The starting design is a 119-residue nanobody that rests its three CDR loops and part of its framework against a DUF357 domain-containing protein from a Candidatus Aenigmatarchaeota archaeon. Every structure and every change in binding described here is a computed prediction, not an experimental observation.

Target sequence: MLEEELEQEIDKWTQRIHVKRKTVVVLDQAQEHLLNNIDAYIADSKHFLEKKDMIRSFEALVWAWSWIEILEELGVLMSKTGTHAE

Starting nanobody: QVQLQESGGGLVQAGGSLRLSCAASGSTSSIHVTGWYRQAPGKLRELVAAIFSDGGTAYADSVKGRFTISRDNAKNTVYLQMNSLKAEDTAVYYCNALAVESLEFYAYWGQGTQVTVSS

Modelled complex:
Amino acid sequence: MLEEELEQEIDKWTQRIHVKRKTVVVLDQAQEHLLNNIDAYIADSKHFLEKKDMIRSFEALVWAWSWIEILEELGVLMSKTGTHAE
Amino acid sequence: QVQLQESGGGLVQAGGSLRLSCAASGSTSSIHVTGWYRQAPGKLRELVAAIFSDGGTAYADSVKGRFTISRDNAKNTVYLQMNSLKAEDTAVYYCNALAVESLEFYAYWGQGTQVTVSS
């Protein structure tokens, strides 16, 4: 029950983060490592899910999402033109 | 696995035009974002333009209105049309691609092509 609910949240946030990640690019390649860290969190989520560690899988997605939004606000990431994503 | 090959660089007079090509090979269906970066001597490698899988784009302020990014899916090639070239556009231009395989993100880079704008 809790595991099923958490697995559904992981699936939902995985879809959300994949959409979001495909809408941004880094302005300065010297800061590409920040995108690499985000991508590592997404990969960690998949790794934890395969091991049935649902809590750490979900936690990794929250970190990846939060970093993308923070870096967009700081102007490190540039969003595509015409998007209305929240 | 994705390989990127740039072409179309060269020497051009200020005010002139060039079109750069980035041909992708390998697992090209996994590519979701393709972009151009440039690095001038003594400077960092900076974004020029990107094109996204839905056709959306992003442009650096310094090139808006002069450069256009486009894609030919049949040829797996992304183009950068550079018009009204300035000396400040002199740089090595690199193609970059973001791919997704098995729910994981991978970035790929080409080897670069030199663009030199003479005044």
């Amino acid at each position: 029950m809790l595991e099923e609910e958490l697995e559904q949240e992981i699936d939902k946030w995985t879809q959300r983060i994949h959409v979001k990640r495909k809408t941004v690019v880094v302005l300065d390649q010297a800061q590409e490592h920040l995108l690499n860290n985000i991508d590592a969190y997404i990969a960690d989520s998949k790794h934890f899910l395969e091991k049935k560690d649902m809590i750490r899988s979900f936690e990794a997605l929250v970190w990846a999402w939060s970093w993308i939004e923070i870096l967009e606000e700081l102007g490190v990431l540039m969003s595509k033109t015409g998007t209305h994503a929240e | 696995q994705v390989q990127l090959q740039e072409s179309g660089g060269g020497l051009v007079q200020a005010g002139g035009s060039l079109r750069l090509s980035c041909a992708a090979s390998g697992s090209t269906s996994s590519i979701h974002v393709t972009g151009w970066y440039r690095q001038a001597p003594g400077k960092l490698r900076e974004l020029v333009a990107a094109i996204f899988s839905d056709g959306g784009t992003a442009y650096a302020d310094s090139v808006k209105g002069r450069f256009t990014i486009s894609r030919d899916n049949a040829k797996n090639t992304v183009y950068l049309q550079m018009n009204s070239l300035k000396a400040e556009d002199t740089a090595v231009y690199y193609c970059n691609a973001l791919a997704v395989e098995s729910l994981e993100f991978y970035a790929y880079w080409g080897q670069g092509t030199q663009v030199t704008v003479s005044s």

Residues are numbered sequentially along each chain, not by an antibody scheme. The binder's framework residues Tyr37, Leu44, Arg45 and Leu47 follow the target's strand and loop from Val25 to Gln29. In CDR2, Phe52 lies across target residues Lys22 to Val25 and Lys80, and Asp54 forms a salt bridge with that same Lys80. CDR1 meets target Lys22 through His32 and Val33, while CDR3 covers a helical surface that includes the target's His18, Arg21, Asp39 and Lys46.

The first step, A50I+F52N+S102R, gives a far poorer predicted binder. In the starting design, Ala50 touches target Val25, Phe52 covers the neighbouring surface, and Ser102 makes a backbone hydrogen bond to target Lys46. The variant cannot be placed reliably on the target, so its contacts are unknown. Loss of the aromatic ring and crowding at position 50 are both plausible causes, but no mutation is isolated. The starting design remains the parent sequence, the best so far, on which the next step builds.

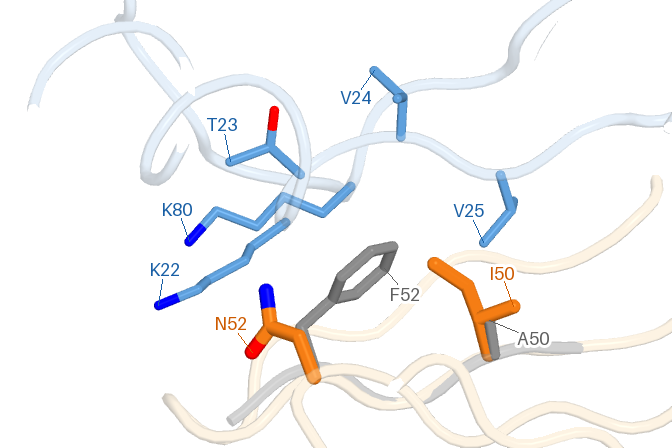
F52N and A50I laid onto the earlier pose near target Lys22 to Val25 and Lys80, with old side chains gray, new ones orange and target residues blue. Only one of the repeated predictions is pictured each time, with dashes for its possible hydrogen bonds; a bond that most other predictions lack is treated as absent in the text.

H32F on its own leaves predicted binding about the same. Phenylalanine leans on target Lys22 as histidine does, which suggests that either flat ring can lie along the lysine's hydrocarbon stem. The binder's Val33 shifts from target Lys22 to Val25, while its Ala50 and Leu98 lose their packing. The mutation is not kept.

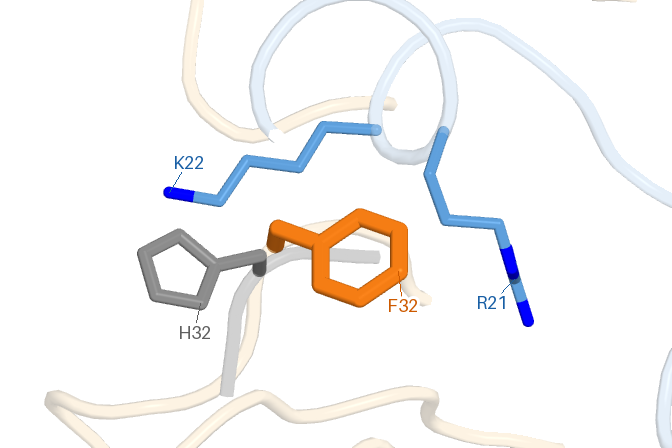
H32F beside target Arg21 and Lys22.

With L98Q, the modelled interface improves. Leucine merely rests against target Arg21, whereas glutamine hydrogen-bonds to it, and an amide is plausibly a better neighbour for a charged guanidinium group. The surroundings also adjust: binder Val33 moves to target Val25, Val100 reaches target Lys22, and Phe105 draws away from target Lys22 and Ile42. L98Q enters the parent sequence.

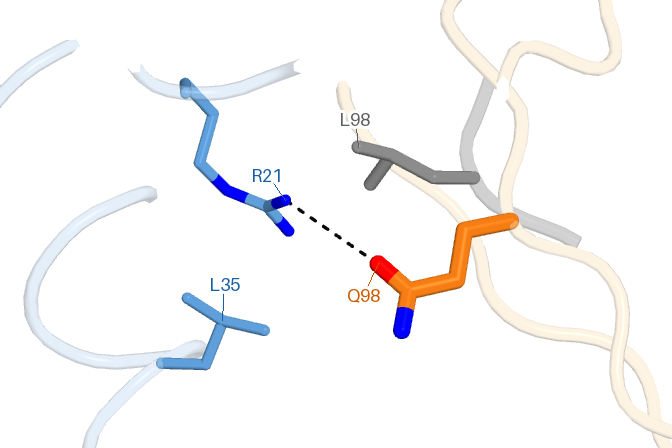
L98Q with target Arg21 and Leu35.

H32F+A107S outperforms this parent in silico. Phe32 keeps the contact with target Lys22. Where Ala107 only grazes target Glu32, the serine hydrogen-bonds to it, and the binder's Trp109 gains a hydrogen bond to the same residue. Hydroxyl and indole donors suit a carboxylate, but this step cannot divide the credit, since H32F was tested alone only before Gln98 was present. Both mutations are carried forward.

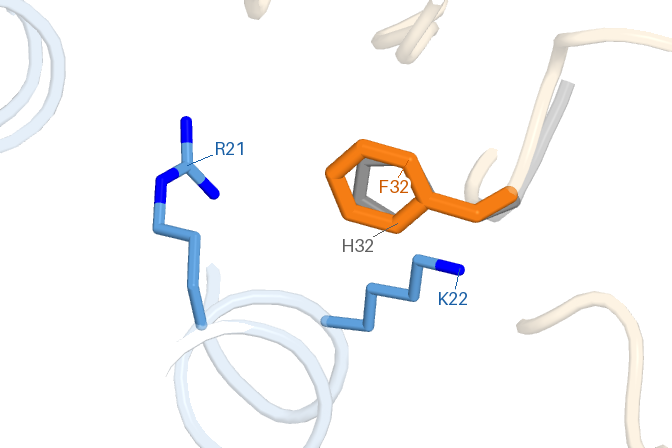
H32F, here accompanied by A107S, against target Arg21 and Lys22.

F32L+S102T+F105H is predicted to bind much more weakly. Leu32 still touches target Lys22, but Thr102 lacks the serine's backbone hydrogen bond to target Lys46. In the current parent, Phe105 lies against the target's Arg21, Asp39 and, once again, Ile42; the more polar histidine sits instead by target Glu32 and Asn36. The hydrogen bonds of binder Gln98 and Trp109 disappear, as does the packing of Tyr37. A disturbed CDR3 may contribute, although the three mutations cannot be separated here, and all are discarded.

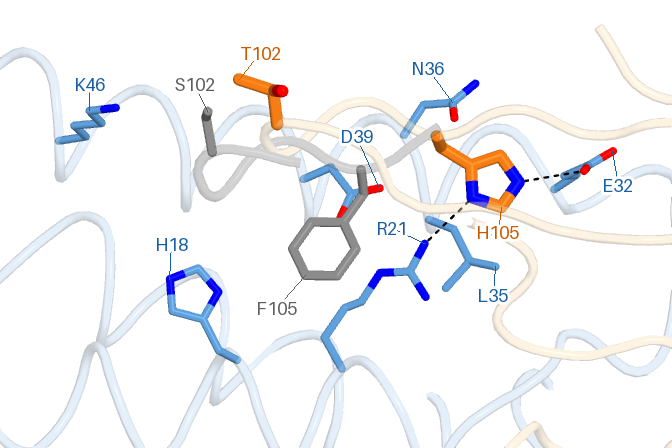
F105H and S102T among target residues including Arg21, Glu32, Asn36, Asp39 and Lys46.

The next step, S53D+S102D+E104I, yields a better predicted binder. Ser53 has no stable partner, whereas Asp53 forms a salt bridge with target Lys22. Asp102 replaces a backbone hydrogen bond to target Lys46 with a salt bridge. Glu104, which by now has lost its original contacts, gives way to an isoleucine that packs against target Ala43. Each pairing is chemically reasonable, with carboxylates facing lysines and a hydrocarbon facing a methyl group, though their individual shares are unknown. All three join the parent sequence.

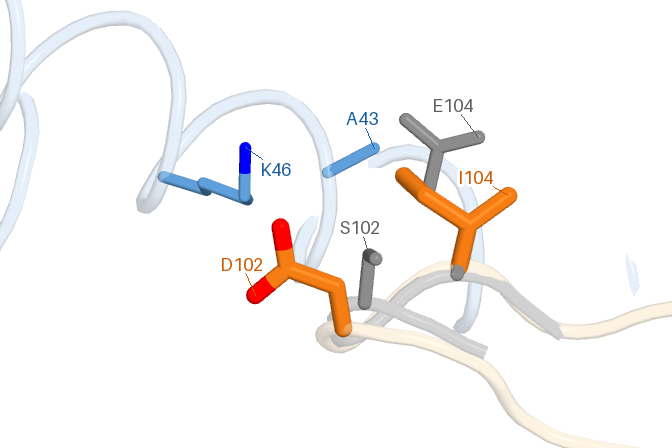
S102D and E104I with target Ala43 and Lys46.

Under F52N+L103G, the modelled interface deteriorates sharply. The parent's Phe52 spans target Lys22 to Val25 and Lys80, and its Leu103 now nestles among target Thr14, His18, Ile42 and Lys46. No dependable binding geometry emerges for the variant. Stripping nonpolar bulk from two separate patches probably leaves too little to hold the nanobody in place, and the parent stands.

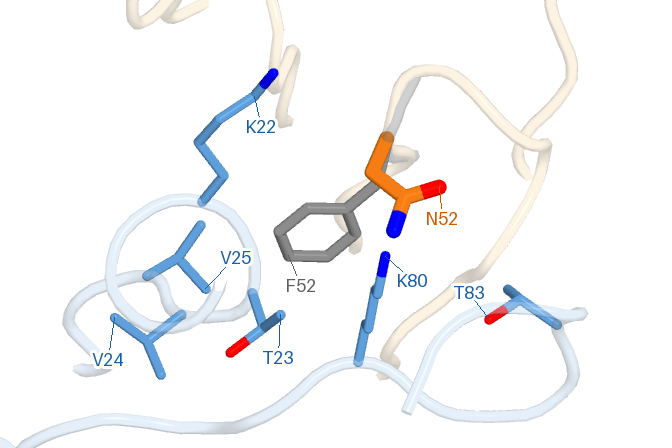
F52N laid onto the earlier pose, with target Lys22 to Val25, Lys80 and Thr83.

F32Y+F52L is far inferior by the score. Tyr32 retains the contact with target Lys22 and adds a hydrogen bond to target Arg21. Leu52, however, reaches only Thr23 and Lys80 of the target patch that phenylalanine covers. Nearby in the binder, Ala50 and Asp54 lose packing and Asp53 loses its salt bridge. This suggests that a broad ring seats CDR2 better than a branched chain does, although the tyrosine may share the blame. Neither mutation is retained.

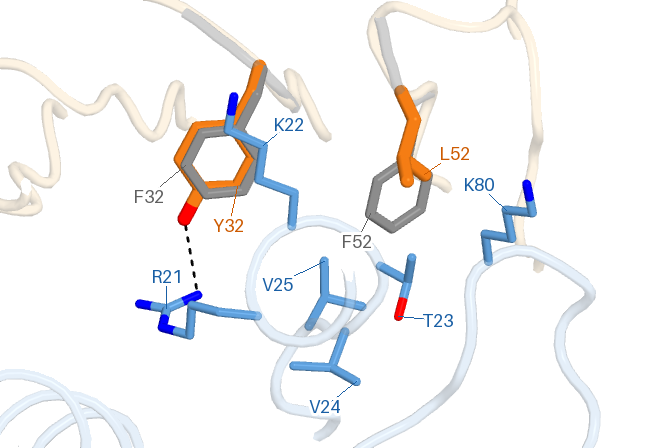
F52L and F32Y with target Arg21 to Val25 and Lys80.

D53S+G56S+Q98D underperforms in silico. Ser56 packs against target Lys80, which glycine only brushes, but the binder's Asp54 loses its own packing there. Ser53 gives up the salt bridge to target Lys22. Asp98, despite its complementary charge, scarcely reaches target Arg21, perhaps because it is a methylene shorter than the hydrogen-bonded glutamine. The bond from Trp109 to target Glu32 also goes, and the parent sequence is unchanged.

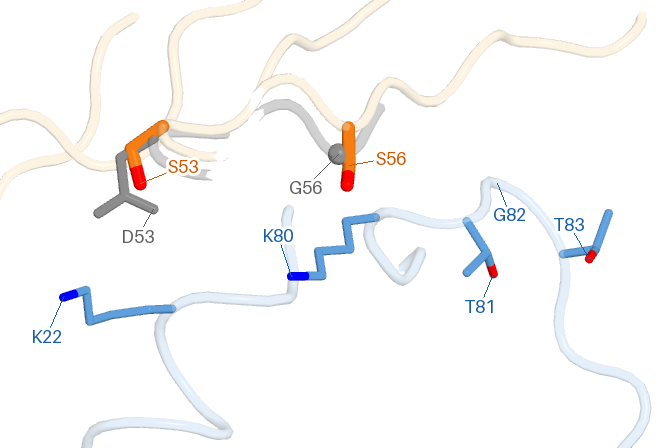
G56S and D53S with target Lys22 and Lys80 to Thr83.

The single mutation F32D makes a much poorer predicted binder and is dropped. An acid beside target Lys22 might seem attractive, yet Asp32 only touches the lysine, without a salt bridge, and the existing bridge from Asp53 is lost. In CDR3, Leu103 parts from target Thr14 and Ile104 from target Ala43. The likely reading is that this position benefits from a ring's surface, and that a second carboxylate near the lysine is no substitute.

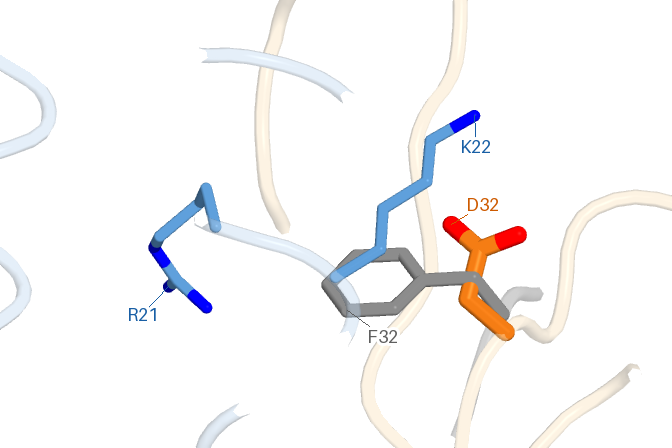
F32D next to target Arg21 and Lys22.

S107G performs on a par with the parent in silico. Glycine forfeits the hydrogen bond to target Glu32 and makes no lasting contact in its place. That bond therefore appears dispensable in this setting, which cautions against assigning it the earlier gain from H32F+A107S. The parent keeps Ser107.

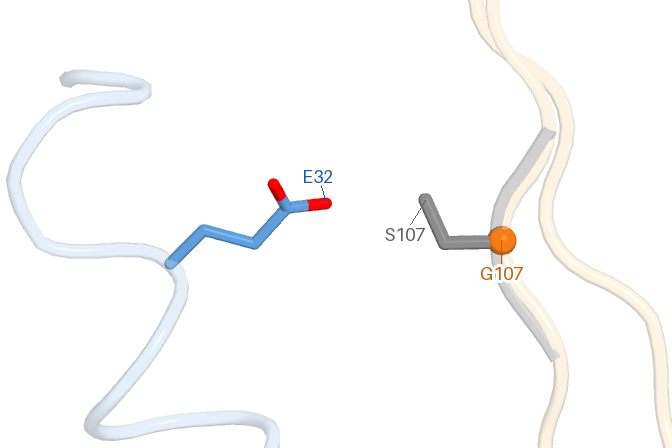
S107G opposite target Glu32.

For F32Y+D53G, predicted binding is much weaker. Tyr32 again hydrogen-bonds to target Arg21 while touching Lys22, and Gly53 has no side chain to bridge to that lysine. The binder's Ala50, Leu103 and Ile104 lose contact with target Val25, Thr14 and Ala43, respectively. The added hydroxyl may shift the fit, or glycine may loosen CDR2. In either case the new hydrogen bond does not compensate, and the pair is set aside.

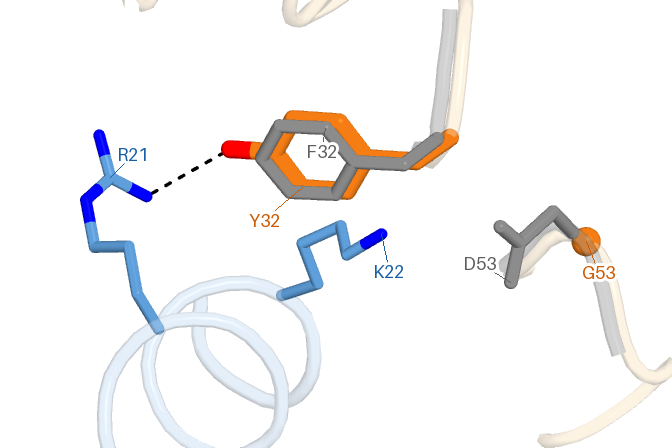
F32Y and D53G near target Arg21 and Lys22.

Y106F makes no appreciable difference by the score. Neither ring holds a steady contact with the target, so removing the hydroxyl presumably takes nothing from the interface, even though the residue belongs to CDR3. Tyr106 stays.

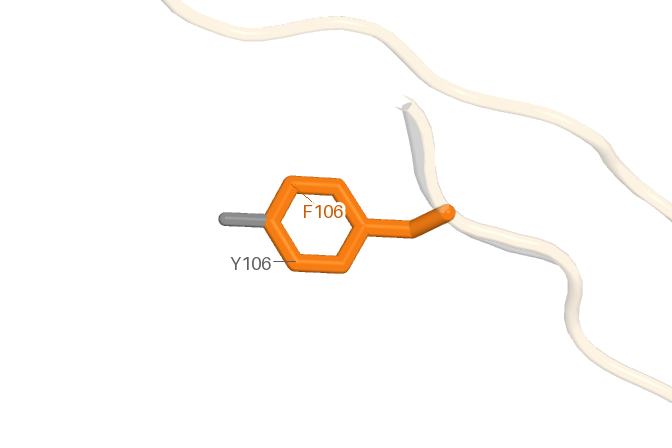
Y106F, with no target residue near enough to be drawn.

With G55R, the modelled interface is about as good as before. Glycine lies at the fringe of target Gly82 and Thr83, whereas arginine extends to pack against target His84 and form a salt bridge with Glu86. These residues are at the very end of the target chain, where mobility and exposure to water may make an ion pair worth little. The mutation is not adopted.

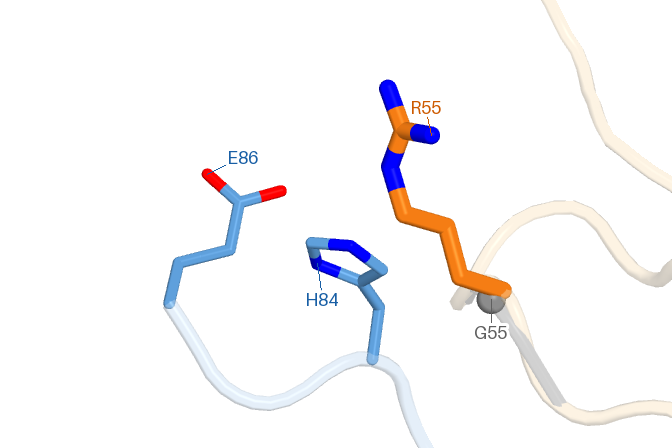
G55R with target His84 and Glu86.

D53Y is predicted to bind about as tightly as the parent. The salt bridge with target Lys22 is exchanged for packing against the same residue. Lysine offers both a charged tip and a nonpolar stem, and engaging either seems to serve comparably from this position. Asp53 remains in the parent sequence.

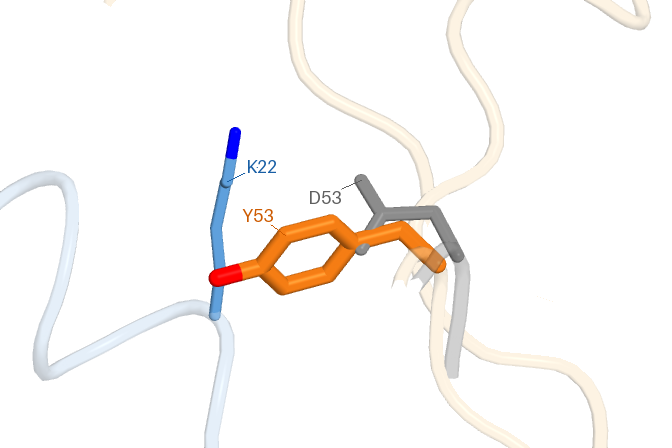
D53Y beside target Lys22.

F32L alone underperforms by a wide margin in silico. Leucine still contacts target Lys22, so the local contact does not explain the loss. The differences lie farther off: binder Tyr37 loses its packing on target Val26, Ile104 leaves target Ala43, and Trp109 loses its hydrogen bond to target Glu32. A flat ring at position 32 may help set the angle of the whole nanobody. The mutation is discarded, and it may also account for part of the earlier loss with F32L+S102T+F105H.

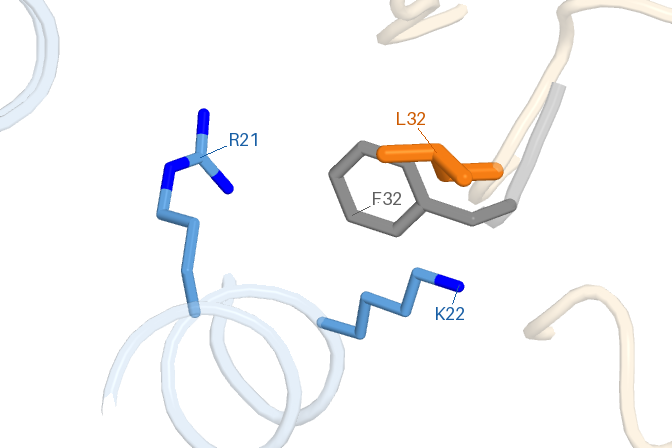
F32L with target Arg21 and Lys22.

L103V+F105N is a far poorer predicted binder than the parent. Valine keeps target His18 and Lys46 and picks up Ala43, but no longer reaches Thr14 or Ile42. Asn105 hydrogen-bonds to target Asp39 while giving up the ring's contacts with Arg21 and Ile42. The binder also loses the Asp53 salt bridge, the Ile104 packing and the Trp109 hydrogen bond. Both smaller side chains withdraw from target Ile42, which suggests that covering this nonpolar patch matters more than adding a polar bond. Neither is kept.

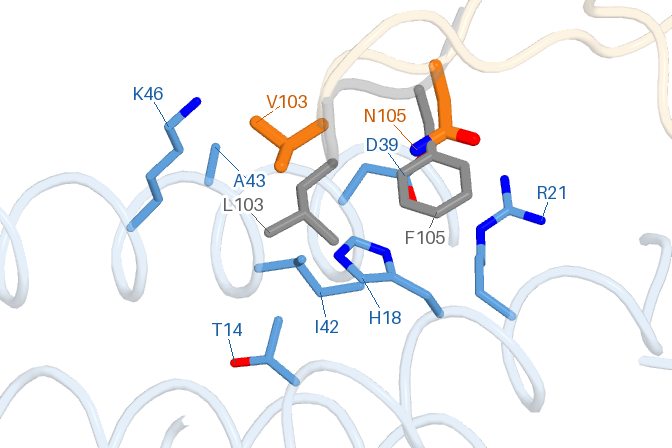
L103V and F105N with target Thr14, His18, Arg21, Asp39, Ile42, Ala43 and Lys46.

The best design overall thus carries H32F+S53D+L98Q+S102D+E104I+A107S. It is predicted to bind far more tightly than the starting nanobody, and its interface is modelled with confidence.

Final nanobody: QVQLQESGGGLVQAGGSLRLSCAASGSTSSIFVTGWYRQAPGKLRELVAAIFDDGGTAYADSVKGRFTISRDNAKNTVYLQMNSLKAEDTAVYYCNAQAVEDLIFYSYWGQGTQVTVSS

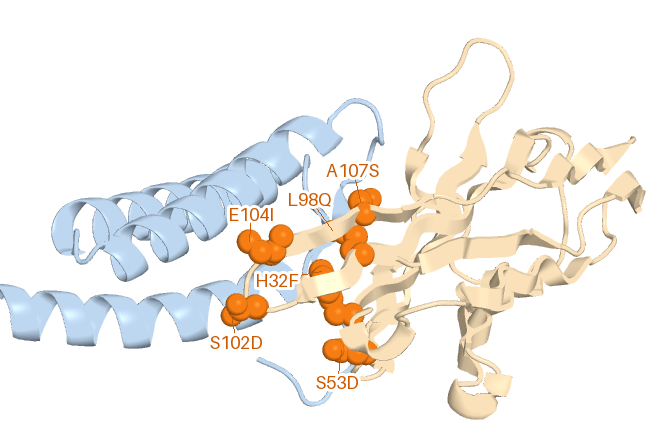
The whole final complex, with the target pale blue, the binder pale orange and the side chains that differ from the start shown as orange spheres.

For this target, the predictions favor a binder with well-fitted nonpolar side chains in all three loops: Phe32 against target Lys22, Phe52 across target Lys22 to Val25 and Lys80, and Leu103 and Phe105 over the helical surface around target Ile42. The evidence is most direct at position 32, where histidine and phenylalanine are comparable in the starting design, but leucine or aspartate alone is very costly later. Positions 52, 103 and 105 are implicated only through combined mutations. The framework contacts along target Val25 to Gln29 persist in the final design, though their importance is untested.

Around this core, the predictions favor glutamine at 98 to reach target Arg21, aspartate or tyrosine at 53 to engage target Lys22 and, as part of a jointly tested set, aspartate at 102 for target Lys46 and isoleucine at 104 for target Ala43. The substitutions tried singly at binder positions 55, 106 and 107 change little. The changes to avoid are shrinking the large nonpolar side chains or exchanging them for polar ones, and tyrosine at 32 is also suspect. In these models, a new hydrogen bond does not make up for a broad loss of packing.